# An antibody Fv against a Campylobacter SMI1/KNR4 family protein

Target sequence: MEWKYVKNTTIDRILEVEKQYNIKLPEDLKQCILSYNNGRPSYNIFDTQKTKNRTIKKLLSYNKEDKENIFTFANIIGEENKNCFPIAIDEFGNFICLQDNKIVLWLHETASVEFIANSFNEFLELLHK

Starting Fv, heavy and light chains: VH: EVQLVESGGGLIQPGGSLRLSCAASGLTISKYYMHWVRQAPGKGLEWVSVLDLVGTQNYADSVKGRFTISRNNSKNTLYLQMNSLRAEDTAIYYCARQVDSYLHSWGQGTLVTVSS VL: DIQMTQSPSSVSASVGDRVTITCRASQGIYSRLAWYQQKPGKAPQLLIYAASNLASGVPPRFSGSGSGTDFTLTITSLQPEDFASYYCQQISYSPIATFGGGTKVEIK

The predicted pose of the binder on its target:
Amino acid sequence: MEWKYVKNTTIDRILEVEKQYNIKLPEDLKQCILSYNNGRPSYNIFDTQKTKNRTIKKLLSYNKEDKENIFTFANIIGEENKNCFPIAIDEFGNFICLQDNKIVLWLHETASVEFIANSFNEFLELLHK
Amino acid sequence: EVQLVESGGGLIQPGGSLRLSCAASGLTISKYYMHWVRQAPGKGLEWVSVLDLVGTQNYADSVKGRFTISRNNSKNTLYLQMNSLRAEDTAIYYCARQVDSYLHSWGQGTLVTVSS
Amino acid sequence: DIQMTQSPSSVSASVGDRVTITCRASQGIYSRLAWYQQKPGKAPQLLIYAASNLASGVPPRFSGSGSGTDFTLTITSLQPEDFASYYCQQISYSPIATFGGGTKVEIK
């Protein structure tokens, strides 16, 4: 798995997000953010429980200065679904989210979710091309 | 009750400029990819432009450098600034809201006529 | 850019007829294809999404099939309100949408 367009972040920026949104991020996710923040994975296709051939475009950035960042999208989703925290985006404006320590696809038009994986590392293992 | 209402169309001479507006109600446009699609009289649908969630713009080759898509979030309004208009830009212009890979909600359209 | 080739460009048909419209993508798009119906003087309306799923309120005489590059819209028993133009559309690998050329379904 290669990651492109990584913009490094810091543990302090991750802690700021946890504090601001009152959330505890899983350790496997935090390790990926520290290594590959804002990154686009080379294997980017996955299935959900309901649909096939969904995509991940990139991880959202933990840096406020980056365009597709946590702060912009967490506020948008929080207004519609307080139980979903966005961690990545697809090419269509859907979000890959953390919900109850699981990974789900959030479809904001219907405010519905589709299950992907039980952990972030499991999600990464599902990615293919 | 989602509504998209286009306005700003009219008759203009070649080389002129117009700004189209798409006022939205029942949805917050900054939460969706928003598109402009046009249809020349008697012709098919032609995609014009899209604005993504963070303001990144994409354009059809036929309008690049002449048209600019934008939005004003406080007015919940999408815009299309059209400069250097040509006769082939004559069309009904629709705004549309994207859901997944498809355009779910459409406005009624506004007519732009470019003629000497 | 992905090109969408739609055929036929028009069809004359009678009430009760079966009508088939095809759409071909220049490269694989999985099932990321929508069909729209447009009545004269009206905006397009979503008919089918994800190649085969009927949009809300669409009667079951409409069906869509296909995946990859080749897609079909079928009307199994044409009704008077079905005389309209139909368009396929895709968004797949970029935020750019492309439409097929359209099919006008006319009364014979």

All structures and binding effects here were computed, and none should be taken as an experimental finding. Numbering runs sequentially along each chain.

The starting design lay across helices and loops of the target. Heavy K31 paired with target E79 and E80, while heavy L53 and V54 rested on target F73. Heavy Y33, light R32 and light I91 gathered around the target loop bearing F92, and heavy D100 formed a salt bridge with target R54.

## Heavy loops H1 and H2

Round 1 introduced heavy S30->W + Y33->L, and what came out was a predicted improvement in binding. Heavy S30 had made no lasting contact, whereas the tryptophan lay against target I76. Heavy Y33 had packed on target E91, F92 and G93, which the leucine only grazed. Covering the hydrophobic isoleucine may have helped, but neither swap was tested alone. Both entered the running best.

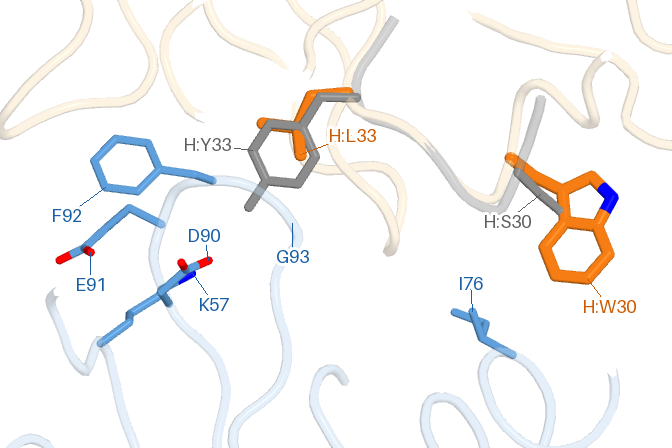
Heavy S30->W + Y33->L near target I76, E91, F92 and G93, with old side chains gray, new ones orange and target residues blue. Only one of the repeated predictions is pictured each time, with dashes for its possible hydrogen bonds; the discussion ignores those that don't recur across predictions.

In the presence of heavy K31->T + T56->Y, in round 2, modelled binding appeared greatly diminished. The threonine at 31 kept a backbone hydrogen bond to target H108 but lost the lysine's salt bridge to target E80 and its packing on I76 and H108. The tyrosine gave up heavy T56's hydrogen bond to target K67. Elsewhere, light R32 lost its hydrogen bond to target N53, and light Y93 gained contact with target T55 and E91. The polar losses probably outweighed that gain, and the pair was dropped.

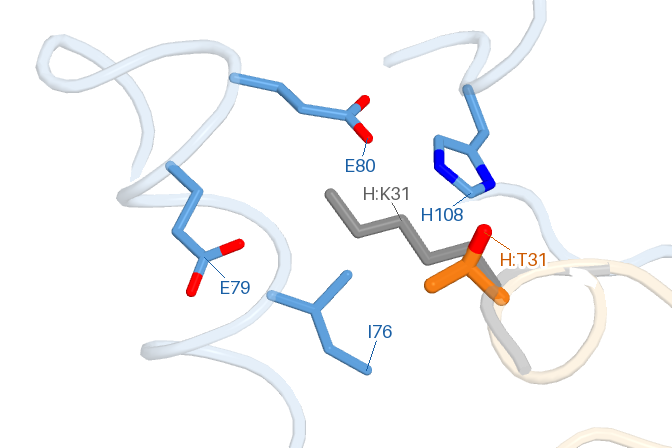
Heavy K31->T with target I76, E79, E80 and H108.

Round 3's heavy L53->Y, compared with the running best, was predicted to reduce affinity sharply. The leucine had nestled against target F73 and F95, and the variant could not be placed reliably. A longer, rigid ring with a hydroxyl may have fitted poorly against these phenylalanines, so leucine stayed.

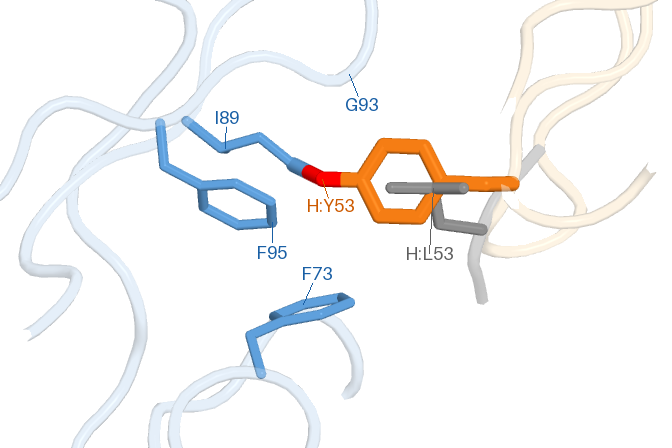
Heavy L53->Y with target F73, G93 and F95.

## The light chain at target N53 and F92

The light R32->G variant of round 4, set against the running best, was a far weaker predicted binder. The arginine had hydrogen-bonded to the backbone of target N53 and lain along target F92. Glycine has no side chain for either task, which may explain why no dependable binding position emerged. Arginine was retained.

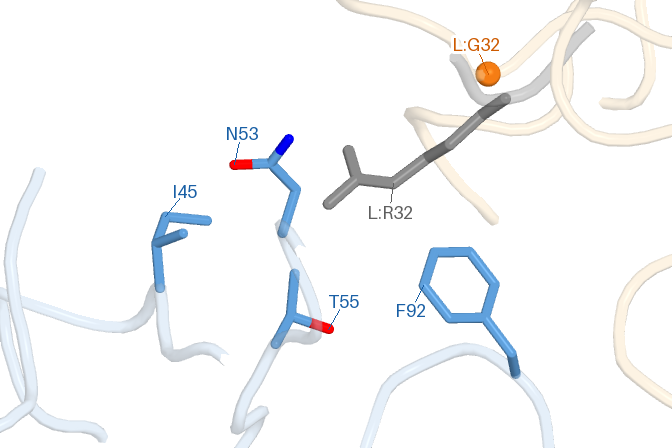
Light R32->G, laid onto the earlier design's pose, with target N53 and F92.

Introduced in round 5, light Y30->T + S92->G gave a computed affinity that was badly compromised. Light Y30 had covered target I45 and N53, while light S92 merely brushed target F92. The variant's placement was uncertain. Losing the broad aromatic surface was a plausible cause, though glycine could also have loosened its loop. Neither swap was kept.

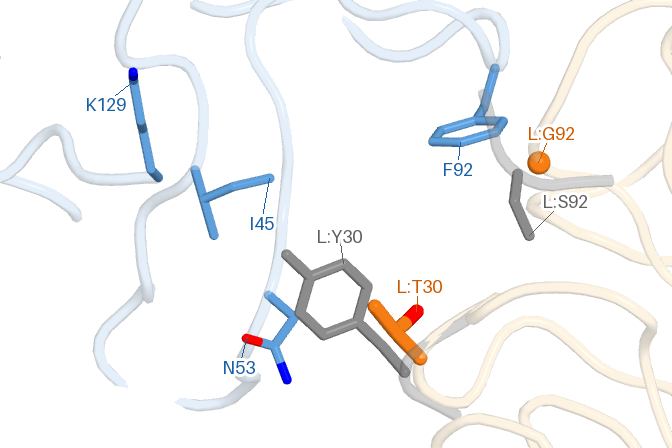
Light Y30->T + S92->G, laid onto the earlier design's pose, with target I45, N53 and F92.

Round 6 brought in light S92->W alone, and the result was a steep decline in predicted binding. The serine's faint contact with target F92 offered little to lose, yet the model found no convincing complex. Tryptophan was perhaps too bulky here, and it was discarded.

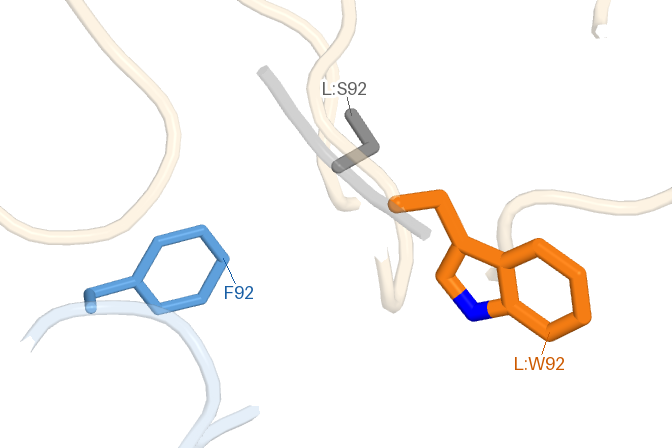
Light S92->W beside target F92.

## Loops H2 and H3 and their neighbours

With heavy G55->M + S101->F present in round 7, modelled binding appeared much reduced. Methionine found no stable partner where glycine had skimmed target K67, and phenylalanine packed on target F92 as serine had. Heavy Y32, L33 and L53 picked up contacts with target E109, F92 and G93, respectively. However, heavy L53 left target F73 and F95, and heavy K31 left target I76. The added bulk seemed to shift the binder off that hydrophobic patch, and the pair was set aside.

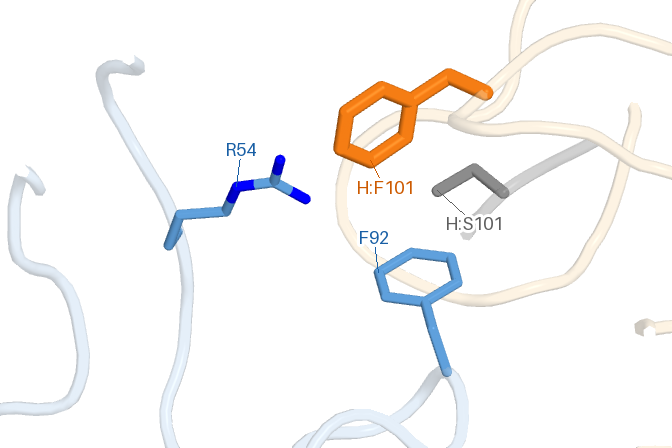
Heavy S101->F with target R54 and F92.

In round 8, heavy Q98->K + light S92->D was predicted to lower affinity far below that of the running best. Heavy Q98 had only grazed target E91 and F92, and light S92 only F92. The variant had no trustworthy placement, and such marginal contacts did not explain the loss. The running best stood.

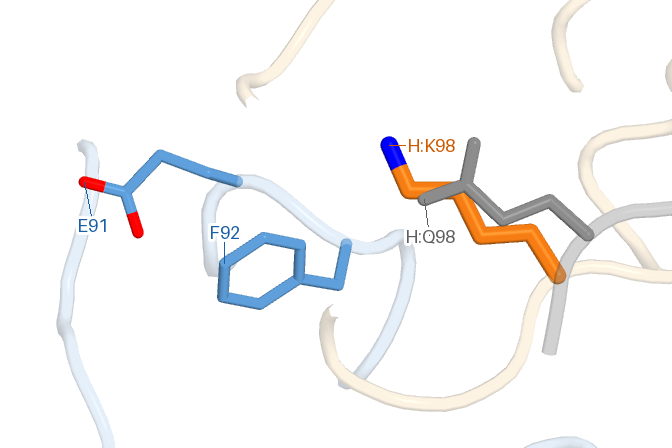
Heavy Q98->K with target E91 and F92.

Round 9's heavy K31->R + D52->G variant was a much weaker binder than the running best in the model, which could not settle on a complex. Heavy K31 had engaged target I76, E80 and H108, and heavy D52 had sat near the like-charged target E68. Keeping the positive charge and removing an apparent repulsion was evidently not enough. Arginine's shape or glycine's flexibility could have been responsible, and both were rejected.

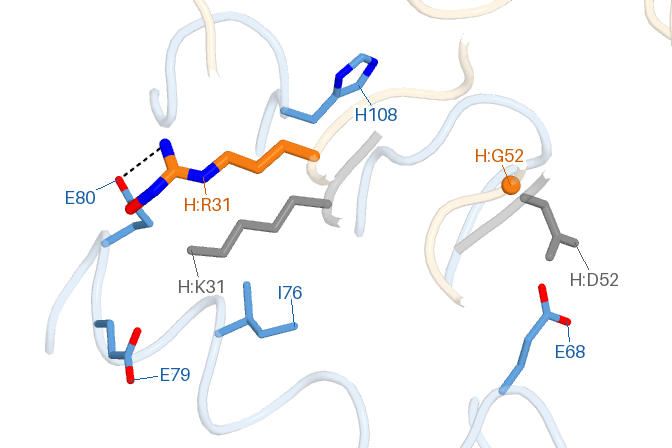
Heavy K31->R + D52->G with target E68, I76, E80 and H108.

Introduced in round 10, heavy V54->I left predicted affinity severely compromised. Valine had fitted against target K67, E68 and F73, but the isoleucine variant took up no reliable position. That one extra methylene mattered so much suggested a tight fit, so valine remained.

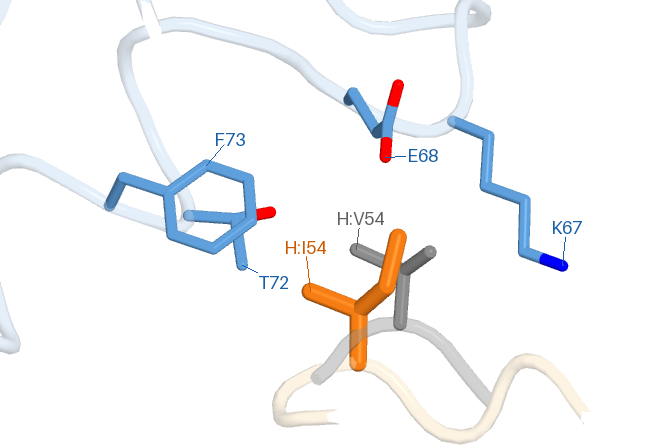
Heavy V54->I with target K67, E68 and F73.

## Target F92 and the flanking charges

Round 11 introduced heavy D100->E + light R32->Y, and predicted binding fell steeply. Heavy D100 had paired with target R54 and hydrogen-bonded to N94, despite the nearby acidic target D90. Light R32 had held target N53 and F92. No clear placement survived. Glutamate's extra reach may have misplaced the charge, or tyrosine, like glycine before it, may have failed to replace arginine. Neither went forward.

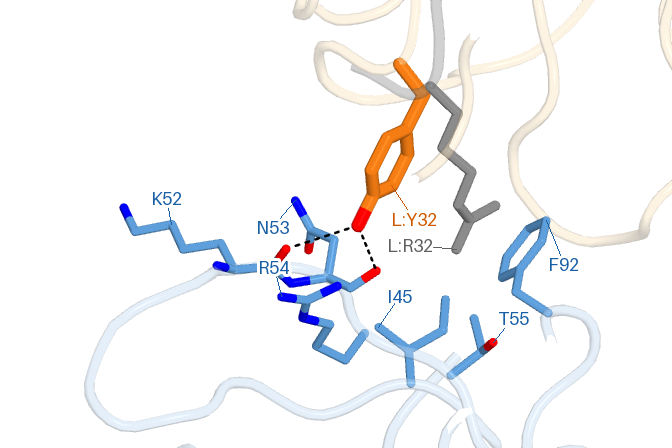
Light R32->Y with target N53, R54 and F92.

In the presence of heavy S101->T, in round 12, computed binding appeared enhanced. Both residues packed on target F92, so the contacts alone did not account for the gain. Threonine's extra methyl may have snugged the fit without the bulk of the phenylalanine tried earlier. It joined the running best.

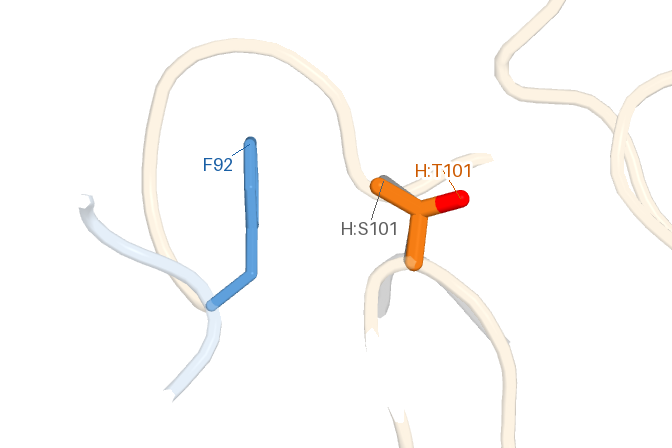
Heavy S101->T beside target F92.

Round 13's heavy K31->A + L53->G, compared with the running best, was expected to cut affinity heavily. Lysine had reached target I76, E80 and H108, and leucine had covered target F73, I76 and F95. The trimmed variant could not be positioned with confidence, probably because both charge pairing and hydrophobic cover were gone. It was dropped.

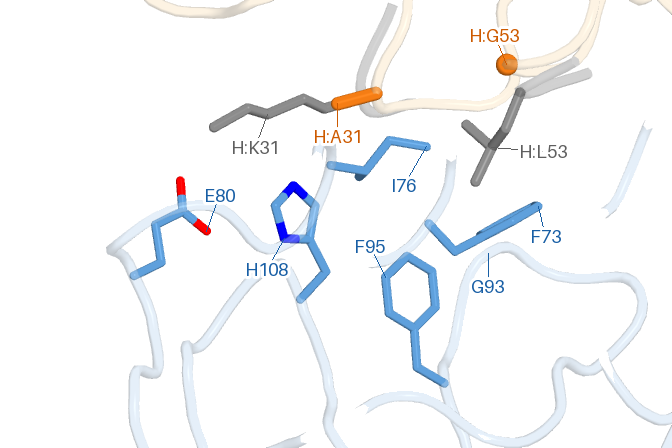
Heavy K31->A + L53->G, laid onto the earlier design's pose, with target F73, I76, E80, F95 and H108.

The heavy T56->D + light S92->D variant of round 14, set against the running best, was a stronger predicted binder. At heavy 56, a hydrogen bond to target K67 became a salt bridge, while light D92 still only skimmed target F92. Light Y93 gained contact with target T55, E91 and F92, and heavy K31 stopped packing on target H108. The new charge pair was an attractive explanation, but it was not isolated. The result also cast suspicion on heavy Q98->K in round 8, although the background had since changed. Both aspartates were carried forward.

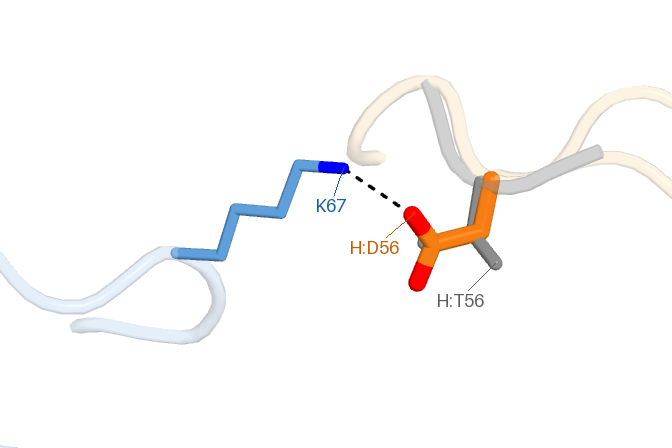
Heavy T56->D beside target K67.

Introduced in round 15, heavy D100->Y + light Y30->H gave a modelled affinity that was greatly compromised, with no credible placement. Tyrosine could not reproduce the aspartate's salt bridge to target R54, and it put the hydrogen bond to N94 at risk. Histidine offered a smaller ring where light Y30 had rested on target N53. Either could have caused the loss, and neither was kept.

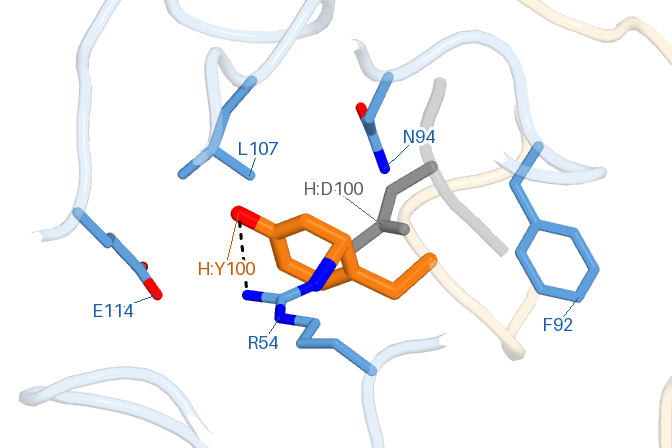
Heavy D100->Y with target R54, F92 and N94.

## The assembled interface

The best design overall came from round 14 and carried heavy S30->W + Y33->L + T56->D + S101->T + light S92->D. It was predicted to bind far better than the start, with a confidently modelled interface.

Final sequence: VH: EVQLVESGGGLIQPGGSLRLSCAASGLTIWKYLMHWVRQAPGKGLEWVSVLDLVGDQNYADSVKGRFTISRNNSKNTLYLQMNSLRAEDTAIYYCARQVDTYLHSWGQGTLVTVSS VL: DIQMTQSPSSVSASVGDRVTITCRASQGIYSRLAWYQQKPGKAPQLLIYAASNLASGVPPRFSGSGSGTDFTLTITSLQPEDFASYYCQQIDYSPIATFGGGTKVEIK

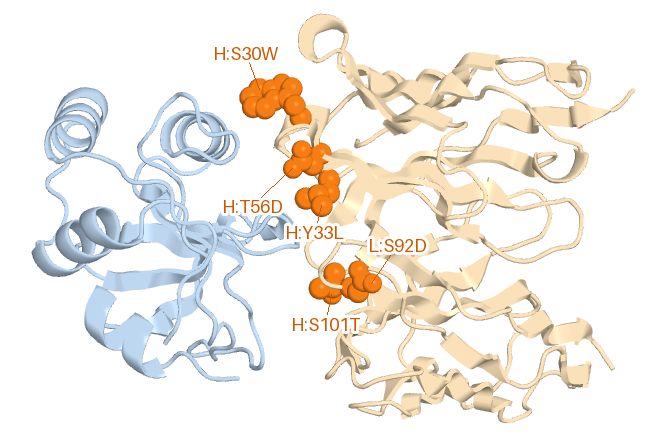
The final complex, with the target pale blue, the binder pale orange and side chains that differ from the start as orange spheres.

## What the target wants

The predictions favored closely fitted hydrophobic cover for target F73, I76 and F95: leucine at heavy 53, valine at heavy 54 and, on evidence from a paired swap, tryptophan at heavy 30. Around target F92 they favored a compact threonine at heavy 101, alongside light R32, I91 and Y93, with light Y30 resting on target N53.

The favored designs also met the target's charges with opposite ones: heavy K31 for target E80, heavy D56 for target K67 and heavy D100 for target R54. These positions were changed only in pairs of swaps, so their individual worth remained uncertain.

The predictions argued against enlarging heavy 53 or 54, placing tryptophan at light 92, adding bulk at heavy 55 and 101 together, and stripping the side chain from light 32. Even a swap as conservative as valine to isoleucine could be costly against this surface.